The target was a rhodanese-like domain-containing protein from Methanocella sp. CWC-04.

Target sequence: MYEQKLRSINTNQLRDRLNRKDKPHLLIDVREVEAFDKGHIPGAISLFDPEIMSLAKDMDKNMDIIVYATGTPTHTKMCDDAARRFMDMKFKNVWSFEEGLEGWINAGNRVDRSERRMT

Starting antibody Fv, numbered sequentially along each chain: VH: DVQLVESGGGLVQPGGSRKLSCAASGFLFFISDMHWVRQAPEKGLEWVAYIRYPRGKKYYADTVKGRFTISRDNPKNTLFLQMTSLRSEDTAMYYCARFMSFYSSYLNDDAVWGAGTTVTVSS VL: DIQLTQSPASLAVSLGQRVTISCRASESLDFDDLTYLQWYQQKPGQPPKLLIYAADILASGVPARFSGSGSGTDFSLNIHPVEEDDIAMYFCQQSVDVQTTFGGGTKLEIK

Predicted structure:
Amino acid sequence: MYEQKLRSINTNQLRDRLNRKDKPHLLIDVREVEAFDKGHIPGAISLFDPEIMSLAKDMDKNMDIIVYATGTPTHTKMCDDAARRFMDMKFKNVWSFEEGLEGWINAGNRVDRSERRMT
Amino acid sequence: DVQLVESGGGLVQPGGSRKLSCAASGFLFFISDMHWVRQAPEKGLEWVAYIRYPRGKKYYADTVKGRFTISRDNPKNTLFLQMTSLRSEDTAMYYCARFMSFYSSYLNDDAVWGAGTTVTVSS
Amino acid sequence: DIQLTQSPASLAVSLGQRVTISCRASESLDFDDLTYLQWYQQKPGQPPKLLIYAADILASGVPARFSGSGSGTDFSLNIHPVEEDDIAMYFCQQSVDVQTTFGGGTKLEIK
């Protein structure tokens, strides 16, 4: 199979996409679990481990897949590599949100947390 | 068709052990946080344990800490509750549940409860 | 952990009347502009059924005669008009804490 070009999505496009209810999507945070717990894009799913990502192989391939990481230059490769794993699983629509969590926050958007109450 | 089915309940003597299972279908189990909640006869609901997806942190009510272990088998879409050192006050209907997500990236994020399985601790 | 106190513990009303059930939390359930308080209905021999989430949002398929209100530590479930199908236990749940807790429950009967 020939490698497909990796598609990207910016913060405004992502915000618009997340407000749509007419197509299913999976927004995937590929940072480590501890970072996800402290803050993530609302509705995001924590999937950093490639073996756990492979459990998606039996999903509907028409599901829109959007992956993101921190948004720093050093993490852009991690984000792109994760997106390519979903493409290798034959998902038809995969995007990389390279601006990441930093871009999301810098645009003034809200984040969610796994553990809201701090002791 | 979203469904949770508990099994493994029954009669057990004080100090005994039992492992409950919960089979999930119709949703993406491996990305779902899962809970056990129990209800003693004619009583209210008591949260028992919580496990984050995929193999994340586990949390327990103080009443069961050290005696119960929650676990999951993601490839098999199965949640477990290993119970040990059982006491009469553990007698209850045990439910597995997925709670409502306020933010969802896929279509079915409603709360889901199984029908429950009864554990009776009696001599 | 966060304590939830429901009142009343039980009540009996006539068909068509209004019912208000109170839930009070020992700590605020608000976090980041959301309120992490749910209401459930449980009929005998059945698992709980979600009625309200985020304090005031109806779950899918729930009749509009159910409504929720409140923020911070004081919450209410309202049923108007009460129908025979509403005979059940009702309880609140907080999910602001990882250690979620439930109220003690309110039994609703029809006279």
């Amino acid at each position: 199979m020939y490698e497909q070009k990796l598609r990207s999505i910016n913060t405004n496009q992502l915000r618009d996409r997340l407000n749509r209810k007419d197509k299913p999507h999976l927004l995937i945070d590929v940072r480590e679990v501890e970072a996800f717990d402290k803050g993530h894009i609302p509705g995001a799913i924590s999937l950093f481990d490639p073996e756990i990502m492979s459990l998606a192989k039996d999903m509907d391939k028409n599901m829109d897949i959007i992956v993101y990481a921190t948004g720093t230059p050093t993490h852009t490769k991690m984000c792109d590599d994760a997106a390519r794993r979903f493409m290798d699983m034959k998902f038809k629509n995969v995007w990389s949100f390279e601006e990441g969590l930093e871009g999301w926050i810098n645009a003034g958007n809200r984040v969610d947390r796994s553990e809201r109450r701090m002791t | 068709d979203v469904q949770l089915v508990e099994s493994g309940g029954g009669l057990v003597q004080p100090g005994g052990s039992r492992k409950l299972s919960c089979a999930a279908s119709g949703f993406l189990f491996f990305i779902s946080d899962m809970h056990w909640v129990r209800q003693a006869p004619e009583k209210g609901l008591e949260w028992v344990a919580y496990i984050r997806y995929p193999r994340g942190k586990k949390y327990y009510a103080d009443t069961v800490k050290g005696r119960f272990t929650i676990s999951r088998d993601n490839p098999k879409n199965t949640l477990f509750l290993q119970m040990t050192s059982l006491r009469s006050e553990d007698t209850a209907m045990y439910y597995c549940a997925r709670f409502m997500s306020f933010y969802s990236s896929y279509l079915n994020d409603d709360a889901v409860w199984g029908a429950g399985t009864t554990v009776t601790v009696s001599s | 952990d966060i304590q939830l106190t429901q009142s009343p513990a039980s009540l009996a009303v006539s068909l068509g009347q209004r019912v208000t059930i109170s839930c009070r939390a020992s700590e605020s359930l608000d976090f980041d502009d959301l309120t992490y308080l749910q209401w459930y209905q449980q009929k005998p021999g059945q698992p709980p059924k979600l009625l309200i989430y985020a304090a005031d949002i109806l779950a899918s398929g729930v009749p509009a005669r159910f409504s929720g209100s409140g923020s911070g530590t004081d919450f209410s479930l309202n049923i108007h008009p009460v129908e025979e199908d509403d005979i059940a236990m009702y309880f609140c749940q907080q999910s602001v804490d990882v250690q979620t807790t439930f109220g003690g429950g309110t039994k609703l009967e029809i006279k």

All structures and binding effects described here were computed rather than measured.

The first mutant combined heavy Phe30→Met and Tyr53→Pro, and predicted affinity fell far below that of the starting design. Heavy Phe30 had rested against target Leu47, Leu55, Ala56 and Met59, while heavy Tyr53 had packed on target Ile45 and Ser46 and hydrogen-bonded to the latter's backbone. No reliable pose emerged, plausibly because both rings were gone and proline could not supply that bond.

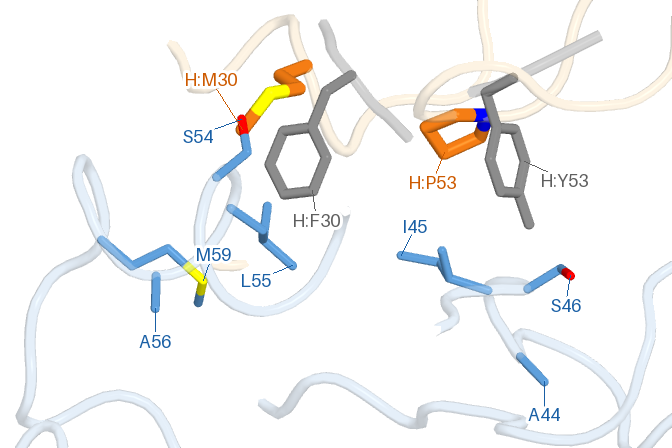
Heavy Phe30→Met and Tyr53→Pro near target Ile45, Ser46, Leu55 and Met59, with old side chains gray, new ones orange and target residues blue. Here and below, any dashes link polar atoms that lie close in one sampled model; the discussion ignores those that don't recur across predictions.

Heavy Phe30→Tyr with light Asp97→Asn also lowered predicted affinity sharply, leaving the starting design as the current lead. The mutant could not be placed with confidence. Tyrosine may have brought a hydroxyl into a nonpolar patch, and asparagine lacked the charge behind light Asp97's salt bridge to target Arg117.

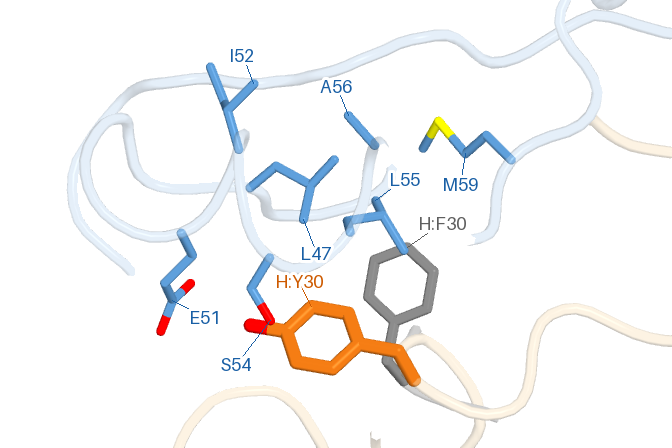
Heavy Phe30→Tyr beside target Leu47, Leu55, Ala56 and Met59.

With light Asp32→Asn and Tyr36→Glu, predicted affinity rose, and this mutant became the current lead. Light position 32 traded a salt bridge with target Arg113 for a hydrogen bond to the backbone of target Ser114. Where the tyrosine had only packed against target Arg116, light Glu36 paired with its charge. Heavy Met100, Ser101 and Phe102 also gained hydrogen bonds to target Glu115 or Arg116. The new charge pair was a plausible cause, although neither replacement was tested alone.

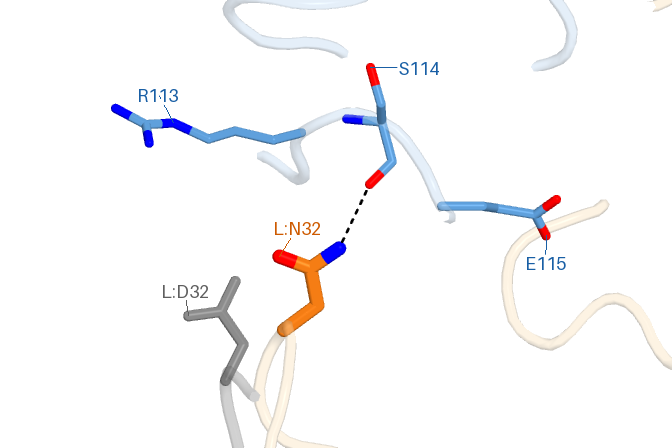
Light Asp32→Asn near target Arg113, Ser114 and Glu115, with the old binder laid onto the new pose.

The next mutant carried heavy Phe30→Tyr and Tyr103→Thr with light Phe31→Leu and Asp33→Val, and predicted affinity dropped steeply. In the current lead, heavy Phe30 touched target Leu47, Ile52, Leu55 and Ala56; tyrosine kept only Leu55. Heavy Thr103 lost the packing on target Asp112 and Glu115, light Leu31 lost the ring's hold on target Glu115 through Arg117, and light Val33 merely grazed target Arg110. The binder shifted, giving up the hydrogen bonds from heavy residues 100 to 102.

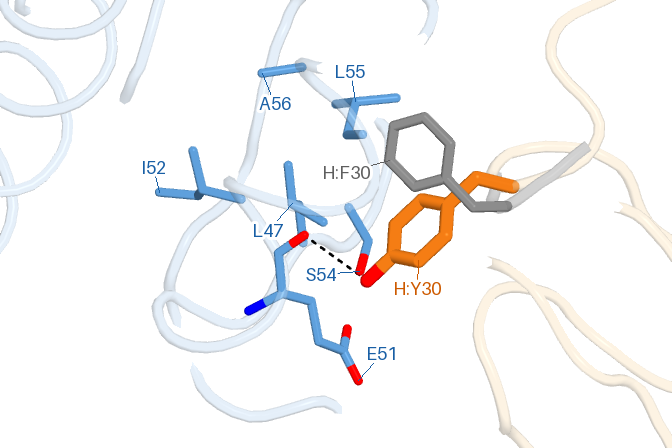
Heavy Phe30→Tyr with target Leu47, Ile52, Leu55 and Ala56.

Heavy Leu28→Asp, Phe30→Ile and Tyr103→Lys, together with light Val96→Tyr, produced another large fall in predicted affinity. Heavy Asp28 lost the leucine's contact with target Met59, and heavy Ile30 reached only target Leu55. In the altered pose, heavy Lys103 moved to target Ala44 and Ile45, while light Tyr96 engaged target Arg116 instead of Arg117. These new contacts apparently could not make up for the lost nonpolar packing and the broken hydrogen bonds of heavy CDR3.

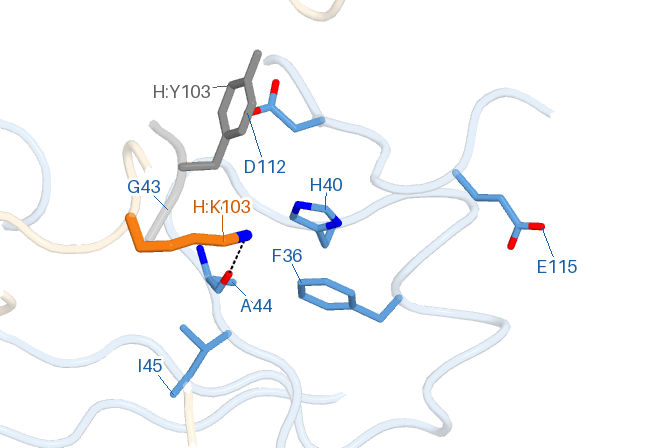
Heavy Tyr103→Lys with target Ala44, Ile45, Asp112 and Glu115.

When heavy Phe30→Tyr, Ile31→Thr and Ser104→Val were joined by light Val98→Ile, predicted affinity fell heavily. There was no dependable pose to inspect. Heavy Ile31 had covered target Ile45 and Leu47, so adding hydroxyls at both heavy 30 and 31 may have spoiled a hydrophobic fit. Heavy Ser104 had only brushed target Gly43, and light Val98 had held target Arg116 and Arg117; their share in the loss was unclear.

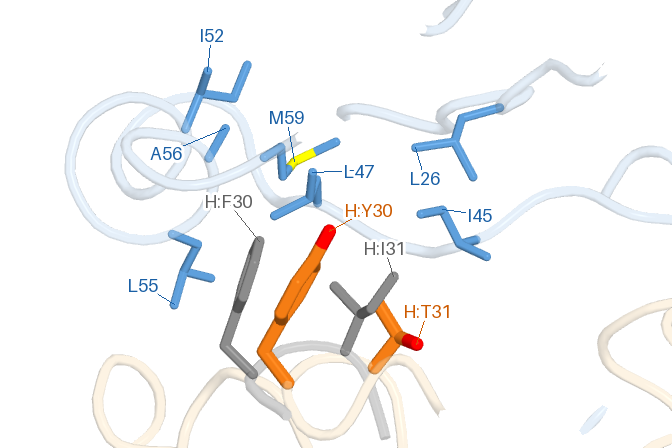
Heavy Phe30→Tyr and Ile31→Thr near target Ile45, Leu47 and Leu55.

Heavy Tyr53→Phe and Tyr106→Phe lowered predicted affinity, though less drastically. Heavy Phe106 kept the tyrosine's packing on target Leu26 and Met63. Heavy Phe53 lay against target Ser46, Leu47 and Ile52 but no longer bonded to the Ser46 backbone, and neighbouring contacts rearranged. The missing hydroxyl at heavy 53 was therefore the likelier cause.

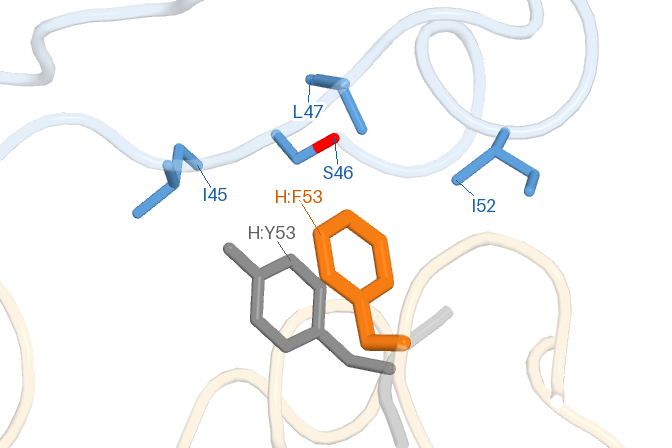
Heavy Tyr53→Phe beside target Ile45, Ser46, Leu47 and Ile52.

For heavy Phe30→Arg with Tyr106→Ser, the fall in predicted affinity was large. No trustworthy pose was obtained. Arginine would have brought a charge to the patch around target Leu47 and Leu55, and serine was probably too small to cover target Leu26 and Met63 as the tyrosine had.

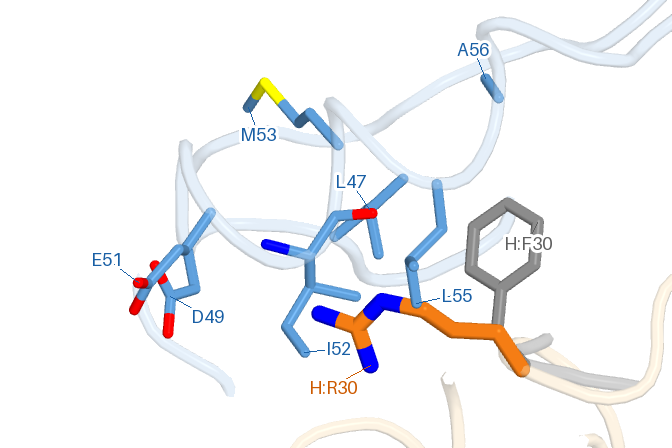
Heavy Phe30→Arg near target Leu47, Ile52 and Leu55, with the mutant laid onto the earlier design's pose.

A mutant bearing heavy Phe30→Leu and Tyr106→Lys plus light Glu27→Phe and Val98→Ile fell below the current lead in predicted affinity. Heavy Leu30 retained only target Leu55, suggesting that hydrophobicity alone did not substitute for the ring. Heavy Lys106 and light Phe27 made no lasting contact, which removed the packing on target Leu26 and Met63 and a salt bridge to target Arg117. The pose moved, and light Ile98 lacked the valine's backbone bond to that arginine.

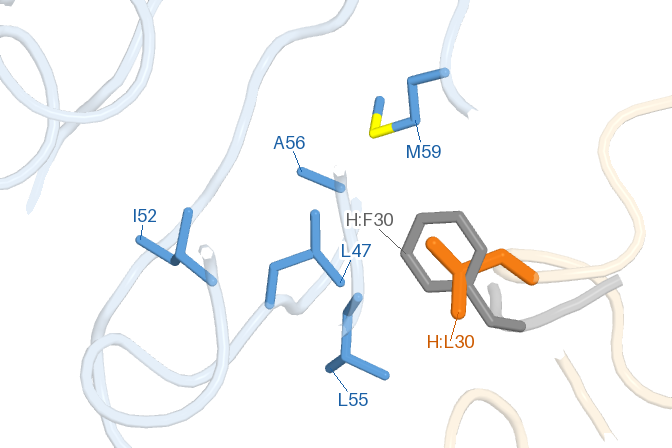
Heavy Phe30→Leu with target Leu47, Ile52, Leu55 and Ala56.

Heavy Arg52→Gln, Phe102→Val and Ser105→Tyr with light Val98→Ile left predicted affinity about level and were not kept. Heavy Gln52 gave up a salt bridge to target Asp37, and heavy Val102 a backbone hydrogen bond to target Glu115. In the shifted pose, heavy Tyr105 packed on target Lys21, and light Ile98 spread across target Arg116 through Met118. Gains and losses seemed to cancel.

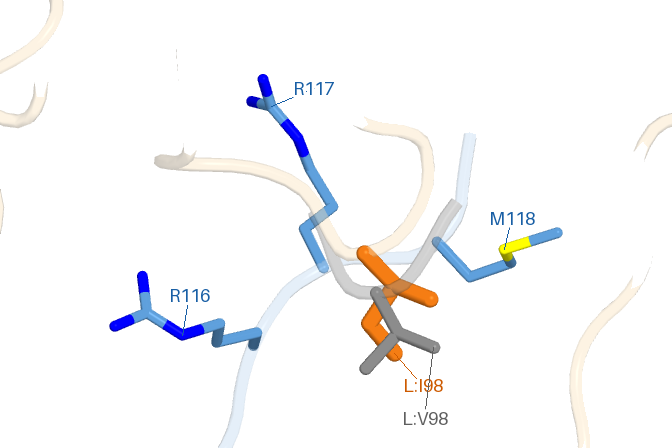
Light Val98→Ile beside target Arg116, Arg117 and Met118.

Pairing heavy Pro54→Leu with light Phe31→Gln sent predicted affinity sharply down. The proline had sat against target Ile52, which the bulkier leucine only skimmed. Light Gln31 lost the packing along target Glu115 through Arg117, as leucine had earlier, suggesting that a flat ring suited these long side chains.

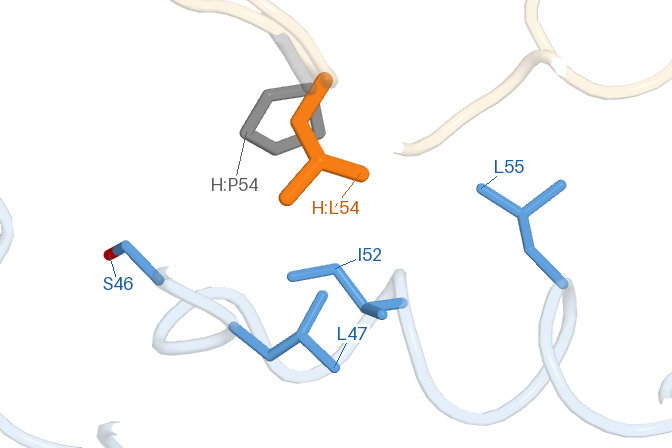
Heavy Pro54→Leu near target Ser46, Leu47, Ile52 and Leu55.

After heavy Tyr53→Lys and Pro54→Lys, predicted affinity was again far lower. The binder's placement was uncertain. Adjacent flexible, charged side chains were probably poor substitutes for residues that had packed on target Ile45 and Ile52 and bonded to the backbone of target Ser46.

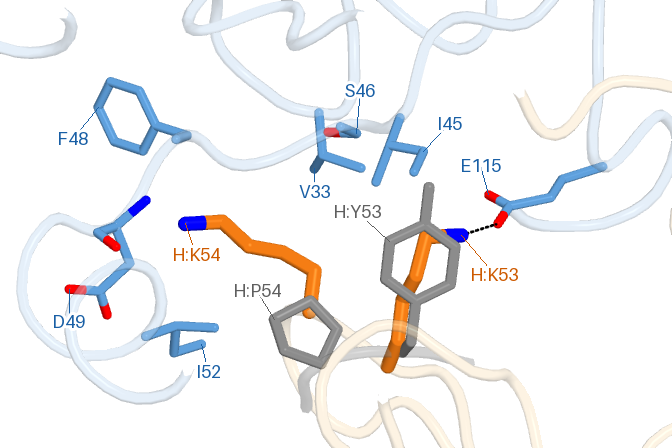
Heavy Tyr53→Lys and Pro54→Lys with target Val33, Ile45, Ser46 and Ile52.

Heavy Pro54→Ala with light Val98→Ala raised predicted affinity, and both replacements entered the current lead. Heavy Ala54 packed on target Val33 instead of Ile52, and neighbouring heavy Arg55 gained contact with target Val33 and a salt bridge to target Glu34. Light Ala98 lost the packing on target Arg116 but kept the backbone bond to target Arg117. A small residue at heavy 54 may have let its loop settle better, although the pair was not separated. Heavy Met100 and Ser101 lost their hydrogen bonds, which thus appeared dispensable.

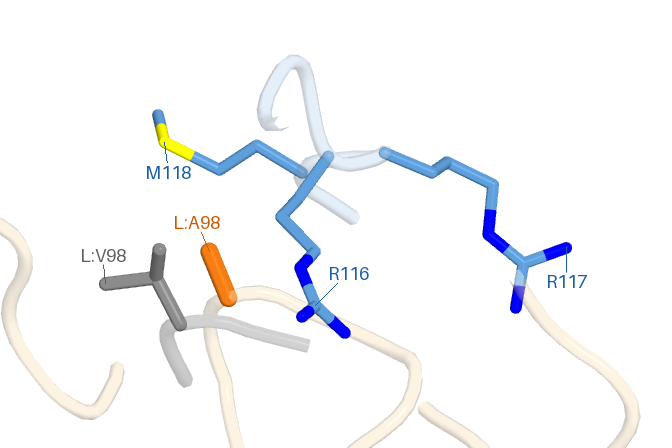
Light Val98→Ala beside target Arg116, Arg117 and Met118.

Adding heavy Tyr53→Arg and Ser104→Val cut predicted affinity severely. Heavy Arg53 bonded to the backbone of target Gly43 and Ala44 rather than Ser46, and heavy Val104 packed on target Gly43, which serine had hardly reached. The binder moved, losing contacts with target Met59, Ala56 and Asp37. The longer arginine may have drawn the heavy chain out of position.

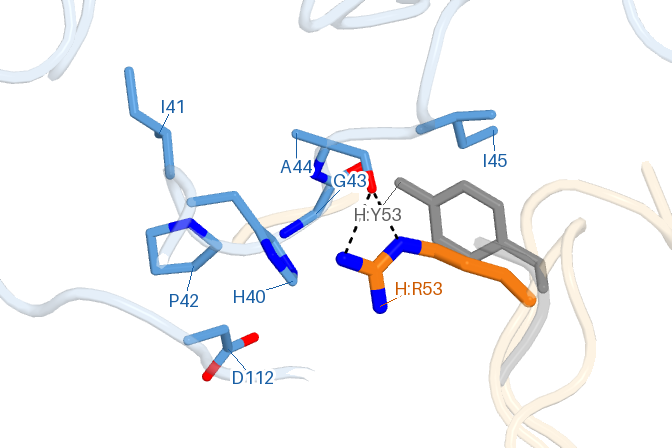
Heavy Tyr53→Arg near target Gly43, Ala44 and Ile45, with the old binder laid onto the new pose.

With heavy Arg52→Glu and Tyr106→Asn plus light Val96→Ala and Asp97→Ser, predicted affinity rose, making this mutant the current lead. The replaced residues' own contacts did not explain the rise. Heavy Glu52 lost the salt bridge to target Asp37, and heavy Asn106 left target Leu26 and Met63 for faint contacts around target Lys21. Light Ala96 lost a backbone bond to target Arg116, and light Ser97 a salt bridge to target Arg117. The benefit may have been indirect: heavy Arg55 took over target Asp37, light Ser28 bonded to target Arg117, and light Phe31 reached target Ser114.

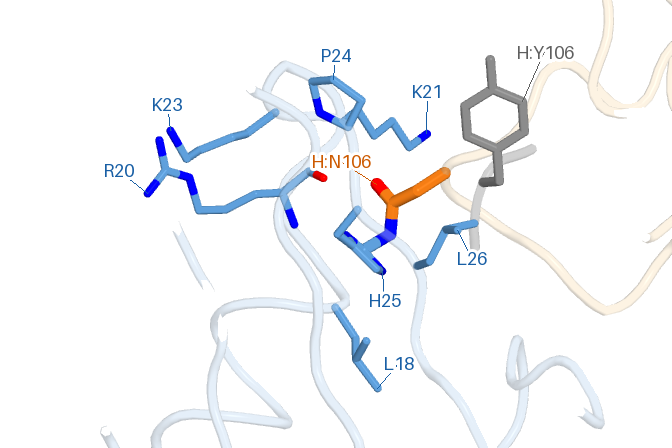
Heavy Tyr106→Asn with target Arg20, Lys21, Pro24, His25 and Leu26.

Heavy Tyr103→Lys with light Leu29→Asp, Asp30→Glu and Ser97→Leu made little difference to predicted affinity, so the current lead stood. Heavy Lys103 packed on target Ile45, and light Leu97 on target Arg117 and Thr119, where their predecessors had made only glancing contacts. Light residues 29 and 30 lost their slight touch on target Arg117, and light Ser28 its bond to it, perhaps offsetting the gains.

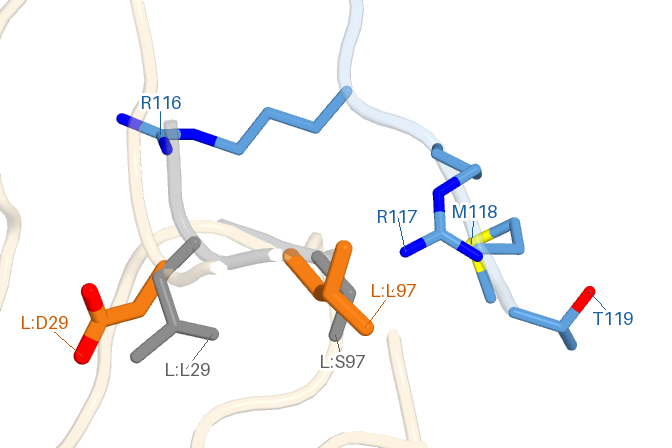
Light Ser97→Leu and Leu29→Asp near target Arg116 through Thr119.

The best design overall carried heavy Arg52→Glu, Pro54→Ala and Tyr106→Asn with light Asp32→Asn, Tyr36→Glu, Val96→Ala, Asp97→Ser and Val98→Ala. Its predicted affinity was far above that of the start, and its interface was modelled with confidence.

Final sequence: VH: DVQLVESGGGLVQPGGSRKLSCAASGFLFFISDMHWVRQAPEKGLEWVAYIEYARGKKYYADTVKGRFTISRDNPKNTLFLQMTSLRSEDTAMYYCARFMSFYSSNLNDDAVWGAGTTVTVSS VL: DIQLTQSPASLAVSLGQRVTISCRASESLDFNDLTELQWYQQKPGQPPKLLIYAADILASGVPARFSGSGSGTDFSLNIHPVEEDDIAMYFCQQSASAQTTFGGGTKLEIK

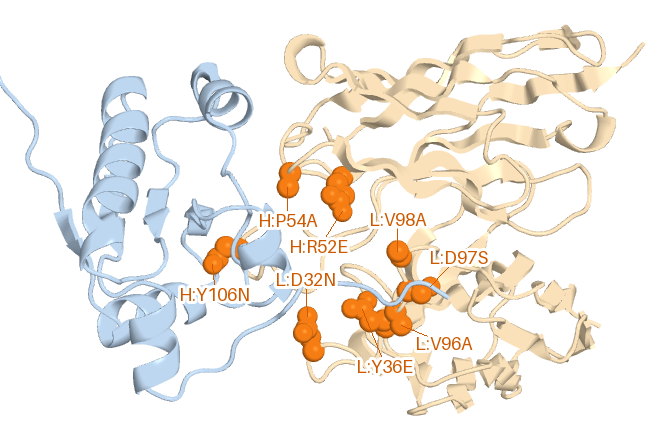
The whole final complex, with the target pale blue, the binder pale orange and side chains that differ from the start as orange spheres.

On the heavy chain, the predictions favored nonpolar cover for target Ile45, Leu55, Ala56 and Met59, supplied by heavy Leu28, Phe30 and Ile31. Every mutant that replaced heavy Phe30 lost predicted affinity, although each also carried other replacements. They also favored tyrosine at heavy 53 for its bond to the target Ser46 backbone, a small residue at heavy 54 against target Val33, and heavy Arg55 paired with target Glu34 and Asp37.

On the light chain, the predictions favored a grip on the target's arginine-rich tail: light Glu27 and Glu36 opposite target Arg117 and Arg116, the light Phe31 ring along target Arg113 through Arg116, and backbone pairing at light 98, where alanine sufficed. The salt bridges from heavy 52 and light 32 and 97 appeared expendable in the combinations tried. The changes to avoid, on these predictions, were losing the ring at heavy 30 or light 31, adding polarity at heavy 28, 30 or 31, replacing heavy Tyr53, and putting a bulky or charged side chain at heavy 54.